Engineer: Which surface of the target does this antibody Fv cover?

Analyst: It covers a patch of helices and adjoining loops on bS18, a bacterial small ribosomal subunit protein. Structures and outcomes here are all computed, so each verdict reflects a prediction and no assay.

Engineer: These are the sequences, numbered sequentially along each chain.

Target: MLQTKKKIKKVCPIEEAGITYIDYKDTAFLKQYLTKFNRIVPRKYSGTSLRNQKKLARAIKRARYMALLPYIIDPRMYTETASPVEDAAPVKKPEIDPEGVSV

Starting design: VH: QVQLQESGPGLVKPSETLSLTCSVSGASVTTYARIWIRQPAGKGLEWIGRFKIFDPTEYNPSLRSRVTMSVDTSKNQFSLKLTSVTAADTAVYYCARERSLTRGYRFFDYWGQGTLVTVSS VL: DIQMTQSPATLSASVGDRVSITCRASQSISSYLAWYQQKPGKAPKLLIYKASTLQSGVPSRFSGSGSGSEFTLTISSLQPDDFAIYYCQQVYSDPYTFGQGTKVEIK

Modelled complex:
Amino acid sequence: MLQTKKKIKKVCPIEEAGITYIDYKDTAFLKQYLTKFNRIVPRKYSGTSLRNQKKLARAIKRARYMALLPYIIDPRMYTETASPVEDAAPVKKPEIDPEGVSV
Amino acid sequence: QVQLQESGPGLVKPSETLSLTCSVSGASVTTYARIWIRQPAGKGLEWIGRFKIFDPTEYNPSLRSRVTMSVDTSKNQFSLKLTSVTAADTAVYYCARERSLTRGYRFFDYWGQGTLVTVSS
Amino acid sequence: DIQMTQSPATLSASVGDRVSITCRASQSISSYLAWYQQKPGKAPKLLIYKASTLQSGVPSRFSGSGSGSEFTLTISSLQPDDFAIYYCQQVYSDPYTFGQGTKVEIK
Repeated sequence: MLQTKKKIKKVCPIEEAGITYIDYKDTAFLKQYLTKFNRIVPRKYSGTSLRNQKKLARAIKRARYMALLPYIIDPRMYTETASPVEDAAPVKKPEIDPEGVSV
Repeated sequence: QVQLQESGPGLVKPSETLSLTCSVSGASVTTYARIWIRQPAGKGLEWIGRFKIFDPTEYNPSLRSRVTMSVDTSKNQFSLKLTSVTAADTAVYYCARERSLTRGYRFFDYWGQGTLVTVSS
Repeated sequence: DIQMTQSPATLSASVGDRVSITCRASQSISSYLAWYQQKPGKAPKLLIYKASTLQSGVPSRFSGSGSGSEFTLTISSLQPDDFAIYYCQQVYSDPYTFGQGTKVEIK
């Protein structure tokens, strides 16, 4: 039901907002494109264009280098060291998409 | 183009759970943050909460103990549940899209038409 | 919570009048403010964001000004289509609170 043929379009929210420059110091903006484990949200969820995804990645890399944003947290590593309880909402059934993105 | 449509029962008994669904067309439900807002009759607007995929869901502290939001990506829908309702929860409920800009600026640029939910004694 | 207070509660005006609505925040919110218009039986419509930036498709007779804790929505020449309720909203911190509304009526 999600995929009706013509109702869901890929619209880049950065382009729709008219944003042409992604400032690495603007952490409030960059965090909108990070998961809780500080990974960059994949384009299939964010709708970000390829061009803007590259700009985001560059800005986030620079922000991490400048200690404005944290680096990636590996949920396996965190879960393994932190708690004997089921604490990972496991990134469920990894659905390997056509682009080969792995979890 | 982008459209949001609220649906759910118009009448809910006191102490029961109010459940609403917002159907999104024109864009994926995961692309933007999604908002619930309500408006009691003759009163102003009250922000209920904010859902964005991969973020903790945010709720208005006044409702936090009773409210849950969820998403169904396969149906491109997001939902609201409000437990233990009273007559004070009678309102028009809106779903909305949040547009977020640089420096944390944000606003709600698309709203559904609203659905009246009455909690009758 | 940041309280948003609008004045006046009701404003009576004639077509062609210049009208202004004030919104005050209980603390500084910089320019993190939006204005909405709501007509009877309809959802709110975004007019202005970032305190002064006009949303696409909104007539240029609408303008917003202010920063910090005091903000103004101005309609330079009131039109018949402008009789509605106007809300300000702070988007500085959650919960993103609204003002109580200002009803603009025909005199």

What touches what at the outset?

Analyst: Heavy-chain CDR-H1 meets target P13, E16, Y45 and S46. CDR-H2 reaches Q32, T35, K36, V41 and Y45, while CDR-H3 reaches E16, I19, D26 and Q32.

Engineer: The first step pairs heavy-chain R34W in CDR-H1 with light-chain P95T in CDR-L3. What happens?

Analyst: It ranks better, and both replacements enter the current lead. Neither position holds a target contact before or after, so the effect is probably indirect. The binder resettles: heavy-chain S28 meets target K10, and heavy-chain T31 gains hydrogen bonds to the target's Y45 and S46 backbone, while heavy-chain S100 loses its bond to target Q32.

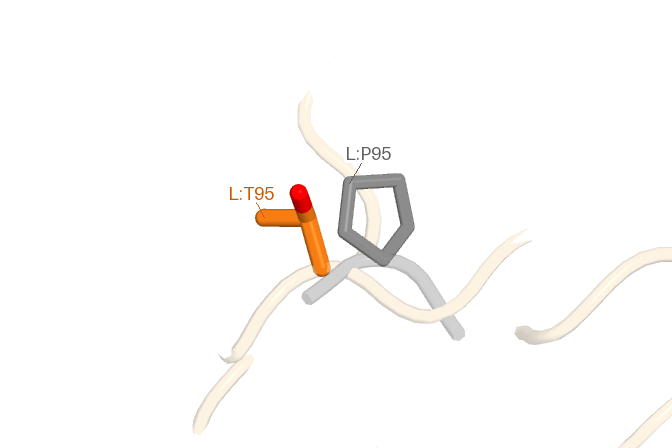
Light-chain P95T, with the old side chain gray and the new one orange; target residues, blue in these close-ups, are too distant to appear. Here and below, any dashes link polar atoms that lie close in one sampled model; the description keeps to bonds found in a majority of the models.

Engineer: And light-chain V91Y, in CDR-L3?

Analyst: It ranks far worse, and the complex cannot be modelled reliably. The valine has no lasting target contact, so contacts don't explain this.

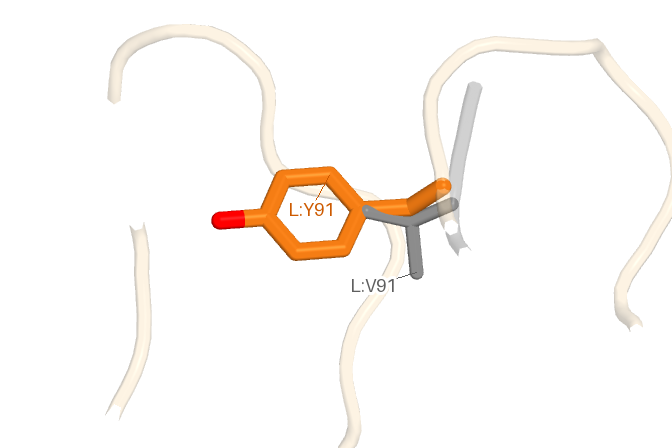
Light-chain V91Y on the earlier pose, with no target residue nearby.

Engineer: What about heavy-chain S28W with R97K?

Analyst: Predicted affinity is far lower. S28 lies against target K10, and R97 forms a salt bridge with target E16. Added bulk or lysine's shorter reach might be responsible, but the variant's placement is too uncertain to tell.

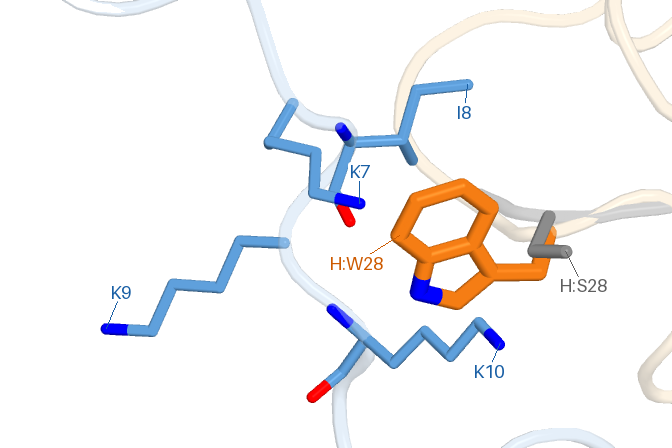
Heavy-chain S28W on the earlier pose, near target K7, I8, K9 and K10.

Engineer: How does heavy-chain R99N fare, in CDR-H3?

Analyst: It underperforms badly in silico. The arginine rests against target E16 and pairs with its charge. The short, neutral asparagine loses touch with the target and the binder docks differently, suggesting that this salt bridge anchors it.

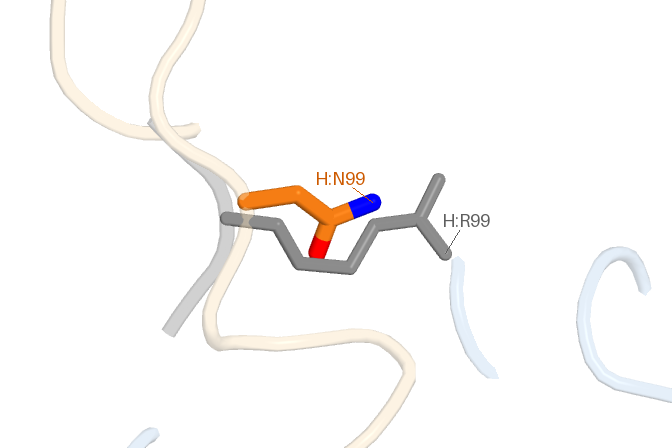
Heavy-chain R99N, with the old binder laid onto the new pose and no target residue nearby.

Engineer: Heavy-chain G26N together with L101Y?

Analyst: That ranks far worse. G26 only grazes target K9, and L101 bonds through its backbone to target Q32. Either larger side chain might disturb its loop, but no dependable pose emerges to show it.

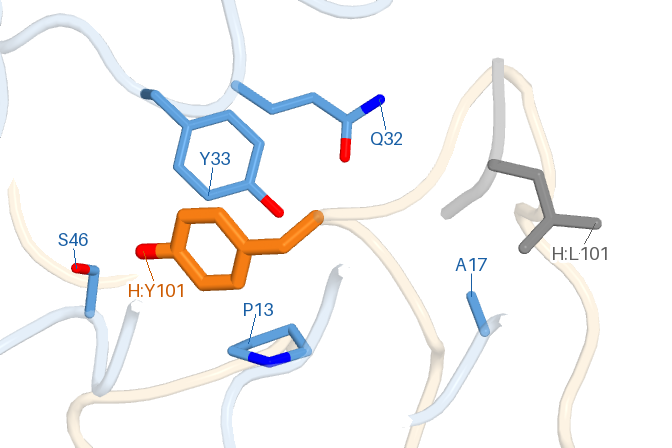
Heavy-chain L101Y on the earlier pose, near target P13, A17, Q32, Y33 and S46.

Engineer: Take heavy-chain R99T with T102Q.

Analyst: Predicted affinity is much lower, and the docking is uncertain. Threonine cannot supply R99's salt bridge to target E16, echoing the asparagine result. Glutamine may also suit the hydrophobic target I19 and F29 less well than T102 does.

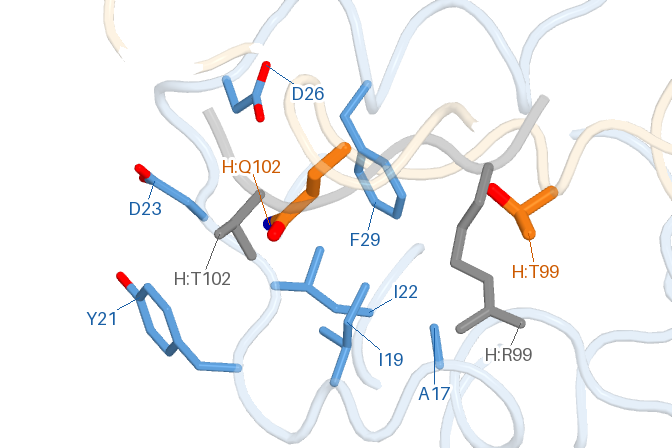
Heavy-chain T102Q and R99T, with target residues including I19, D26 and F29.

Engineer: What does heavy-chain D55Q do in CDR-H2?

Analyst: It ranks far better and joins the current lead. The aspartate just brushes target L34, whereas glutamine hydrogen-bonds to the backbone of target K31 and L34. Its longer, neutral amide can donate to carbonyls, which plausibly explains the gain.

As the binder adjusts, heavy-chain P56 meets target K36. Heavy-chain T31 and K52 lose bonds to the target backbone, and heavy-chain R97 loses its salt bridge to target E16, which therefore looks dispensable here.

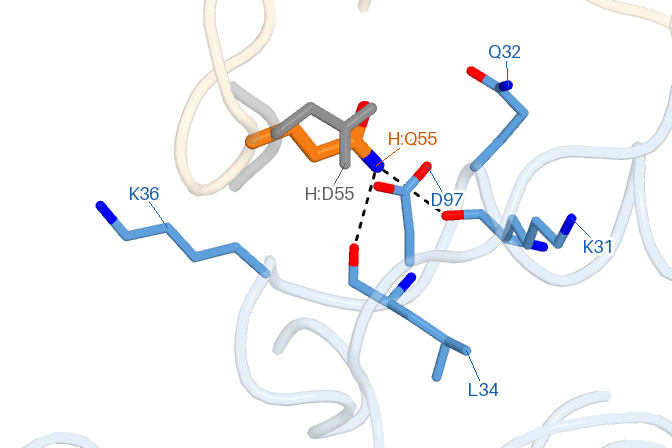
Heavy-chain D55Q, with the old binder laid onto the new pose, near target K31, Q32, L34 and K36.

Engineer: And heavy-chain T31F with S100F?

Analyst: The pair outperforms the current lead in silico, and both are kept. F31 gives up threonine's hydrogen bonds to target Y45 but spreads across K10, P13, Y45, S46 and G47. F100 adds target A28 to serine's contact with Q32, and heavy-chain Q55 gains a bond to the Q32 backbone. Broader packing probably helps, though this step cannot divide the credit.

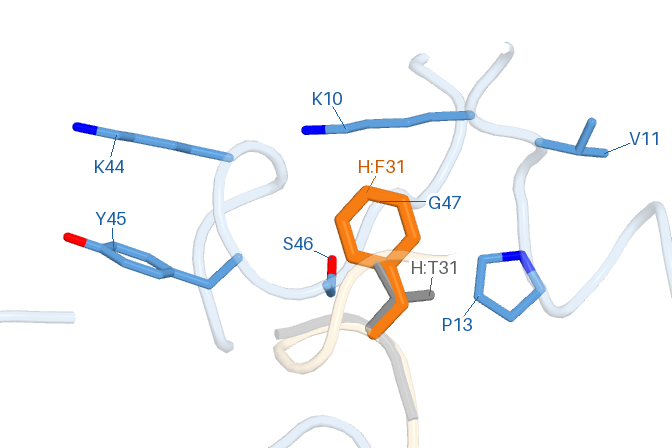
Heavy-chain T31F among target K10, P13, Y45, S46 and G47.

Engineer: What comes of heavy-chain F31I with Y32K?

Analyst: It ranks worse. Isoleucine keeps most of the ring's contacts but misses target Y45. Lysine trades tyrosine's contact with target P13 and hydrogen bond to E16 for a salt bridge to E16. Meanwhile heavy-chain R99 loses its own bridge, so the two cations may compete.

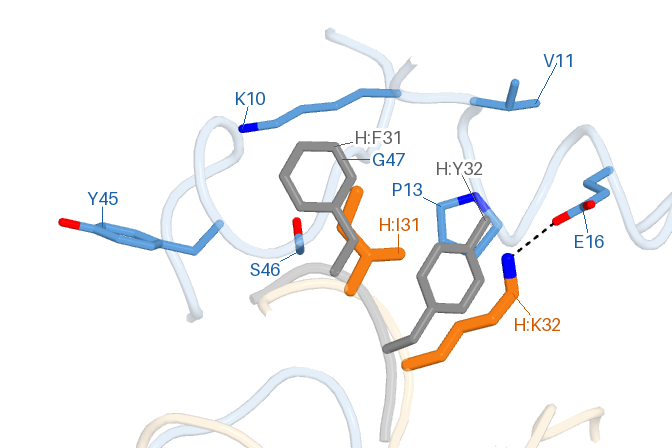
Heavy-chain F31I and Y32K, near target P13, E16, Y45 and S46.

Engineer: Heavy-chain F100T alone?

Analyst: It ranks about the same, so F100 stays. Threonine lets go of target A28 but still touches Q32 and adds a backbone hydrogen bond to it. Heavy-chain R50, K52 and T102 shed contacts too, yet the ring appears optional.

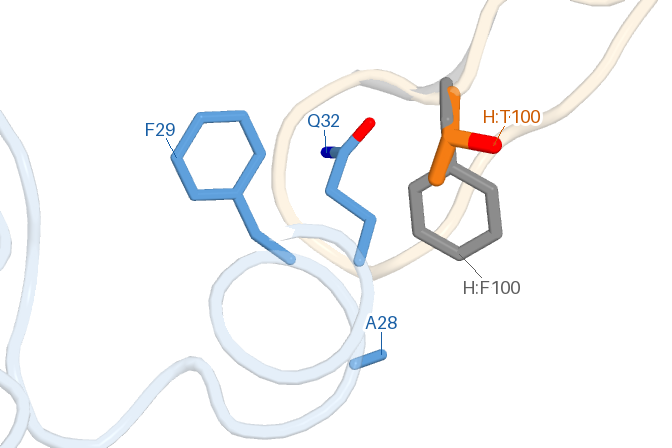
Heavy-chain F100T beside target A28, F29 and Q32.

Engineer: How about heavy-chain Y32N with F100N?

Analyst: Predicted affinity is lower. N32 scarcely reaches target P13 and loses the bond to E16, while N100 retains only target Q32. Heavy-chain R50 and Q55 lose their bonds to that glutamine. Since position 100 tolerates threonine, the missing tyrosine is the likelier cause.

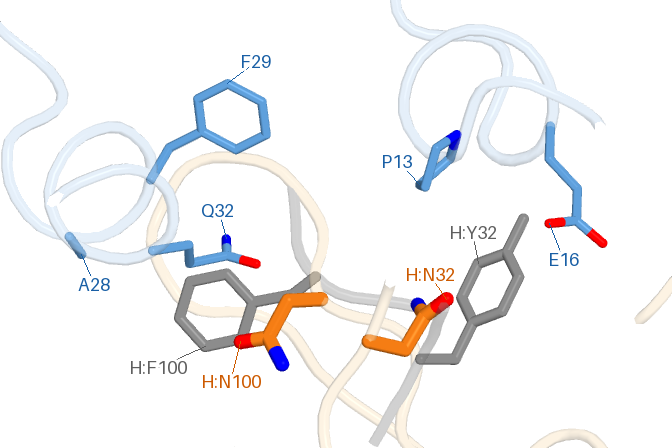
Heavy-chain F100N and Y32N, near target P13, E16, A28, F29 and Q32.

Engineer: And heavy-chain S28P with R103K?

Analyst: The ranking is essentially unchanged, and neither is adopted. Proline touches target K10, which serine no longer does. Position 103 bonds to target D26 through its backbone either way, which may explain why lysine serves.

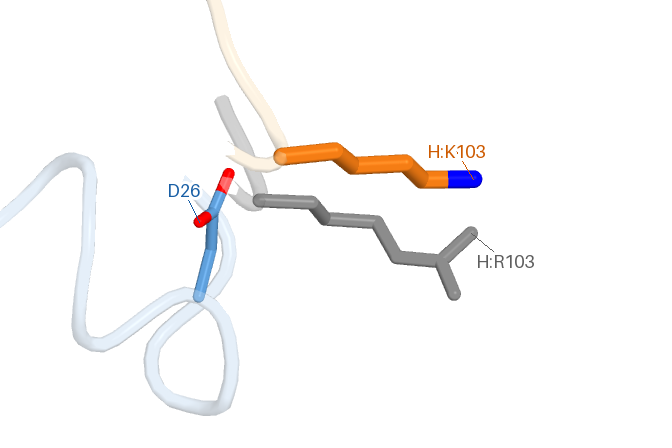
Heavy-chain R103K beside target D26.

Engineer: What follows from heavy-chain F31E with P56D?

Analyst: It underperforms by a wide margin in silico. Glutamate keeps only target S46 and G47 from the ring's broad footprint. Aspartate turns proline's contact with target K36 into a salt bridge and bonds to Y78, but sits near the negative E80. Lost packing and repulsion may outweigh the new bonds.

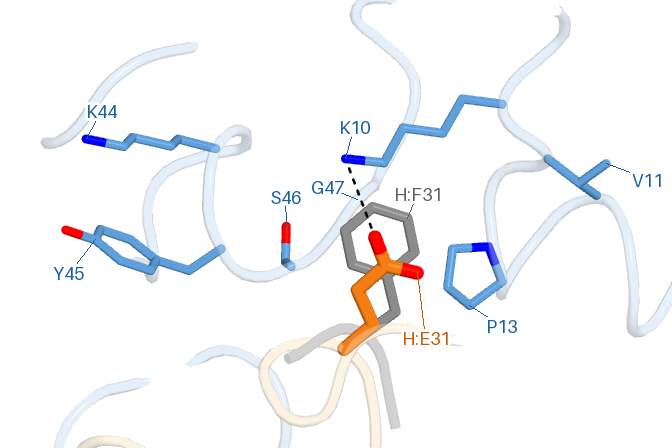
Heavy-chain F31E among target K10, P13, Y45, S46 and G47.

Engineer: Heavy-chain T30V with R50S?

Analyst: This ranks far worse. Valine still touches target Y45 but lacks the hydroxyl that bonds to its backbone, and serine loses arginine's bond to target Q32. Heavy-chain F31 and F54 also slip off target P13 and V41, respectively. Either replacement could be responsible.

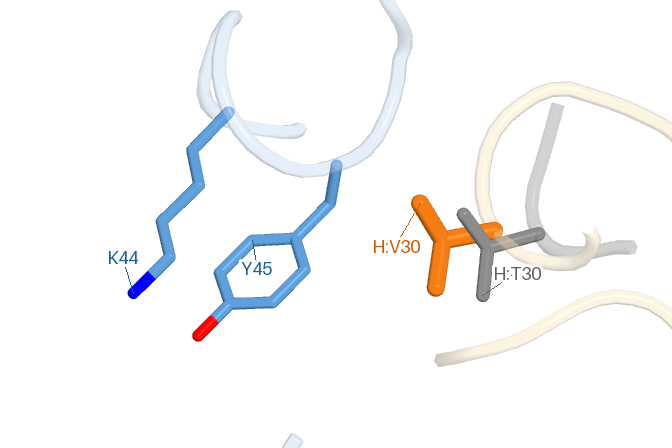
Heavy-chain T30V beside target K44 and Y45.

Engineer: What about heavy-chain Y32E?

Analyst: Predicted affinity is far lower. Glutamate still touches target P13 but loses the hydrogen bond to E16, and heavy-chain Q55 loses its bond to the target Q32 backbone. An acid probably fits poorly beside the acidic E16.

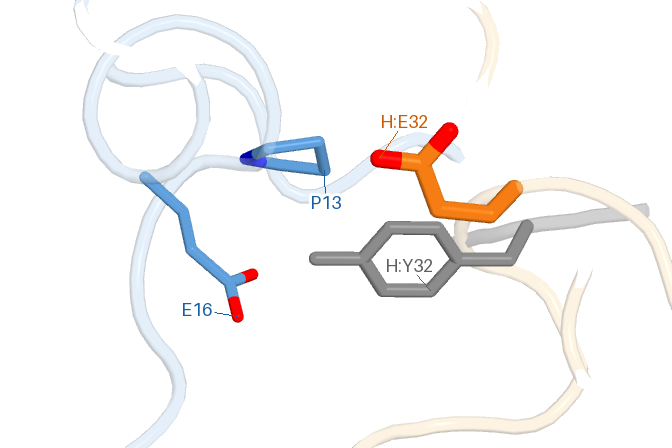
Heavy-chain Y32E near target P13 and E16.

Engineer: And heavy-chain R50S with K52S?

Analyst: It ranks far worse, with no trustworthy placement. R50 hydrogen-bonds to target Q32 and K52 leans against it, and serines are probably too short for either role. R50S can also alter the loop's support, but no variant tests it alone.

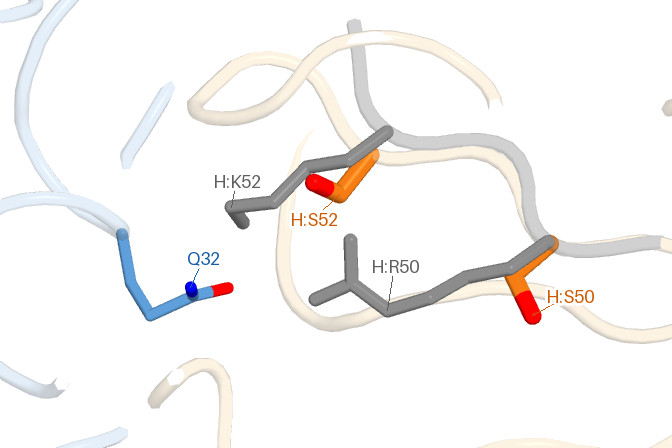
Heavy-chain R50S and K52S on the earlier pose, beside target Q32.

Engineer: Which design comes out on top?

Analyst: The one carrying heavy-chain T31F, R34W, D55Q and S100F with light-chain P95T. It ranks far better than the start, and its interface is predicted with confidence.

Final design: VH: QVQLQESGPGLVKPSETLSLTCSVSGASVTFYAWIWIRQPAGKGLEWIGRFKIFQPTEYNPSLRSRVTMSVDTSKNQFSLKLTSVTAADTAVYYCARERFLTRGYRFFDYWGQGTLVTVSS VL: DIQMTQSPATLSASVGDRVSITCRASQSISSYLAWYQQKPGKAPKLLIYKASTLQSGVPSRFSGSGSGSEFTLTISSLQPDDFAIYYCQQVYSDTYTFGQGTKVEIK

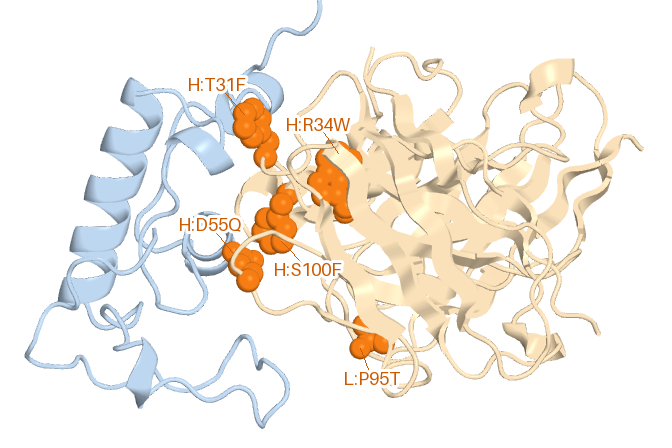
The whole final complex, with the target pale blue, the binder pale orange and side chains that differ from the start as orange spheres.

Engineer: So what does this target want from a binder?

Analyst: The predictions favor a heavy-chain interface with a neutral hydrogen-bond donor, Q55, against the target's K31, Q32 and L34 backbone, and with R99 and Y32 holding target E16. With less certainty, since the evidence comes from paired replacements, they favor a broad ring at heavy-chain 31, a hydroxyl at 30 for target Y45, and long side chains at 50 and 52 around target Q32. Heavy-chain F54 covers target T35, V41 and Y45 but is never varied, while 28, 100 and 103 tolerate some change.

They disfavor short neutral residues at heavy-chain 99, an acid at heavy-chain 32, tyrosine at light-chain 91, and new salt bridges that come at the expense of existing contacts.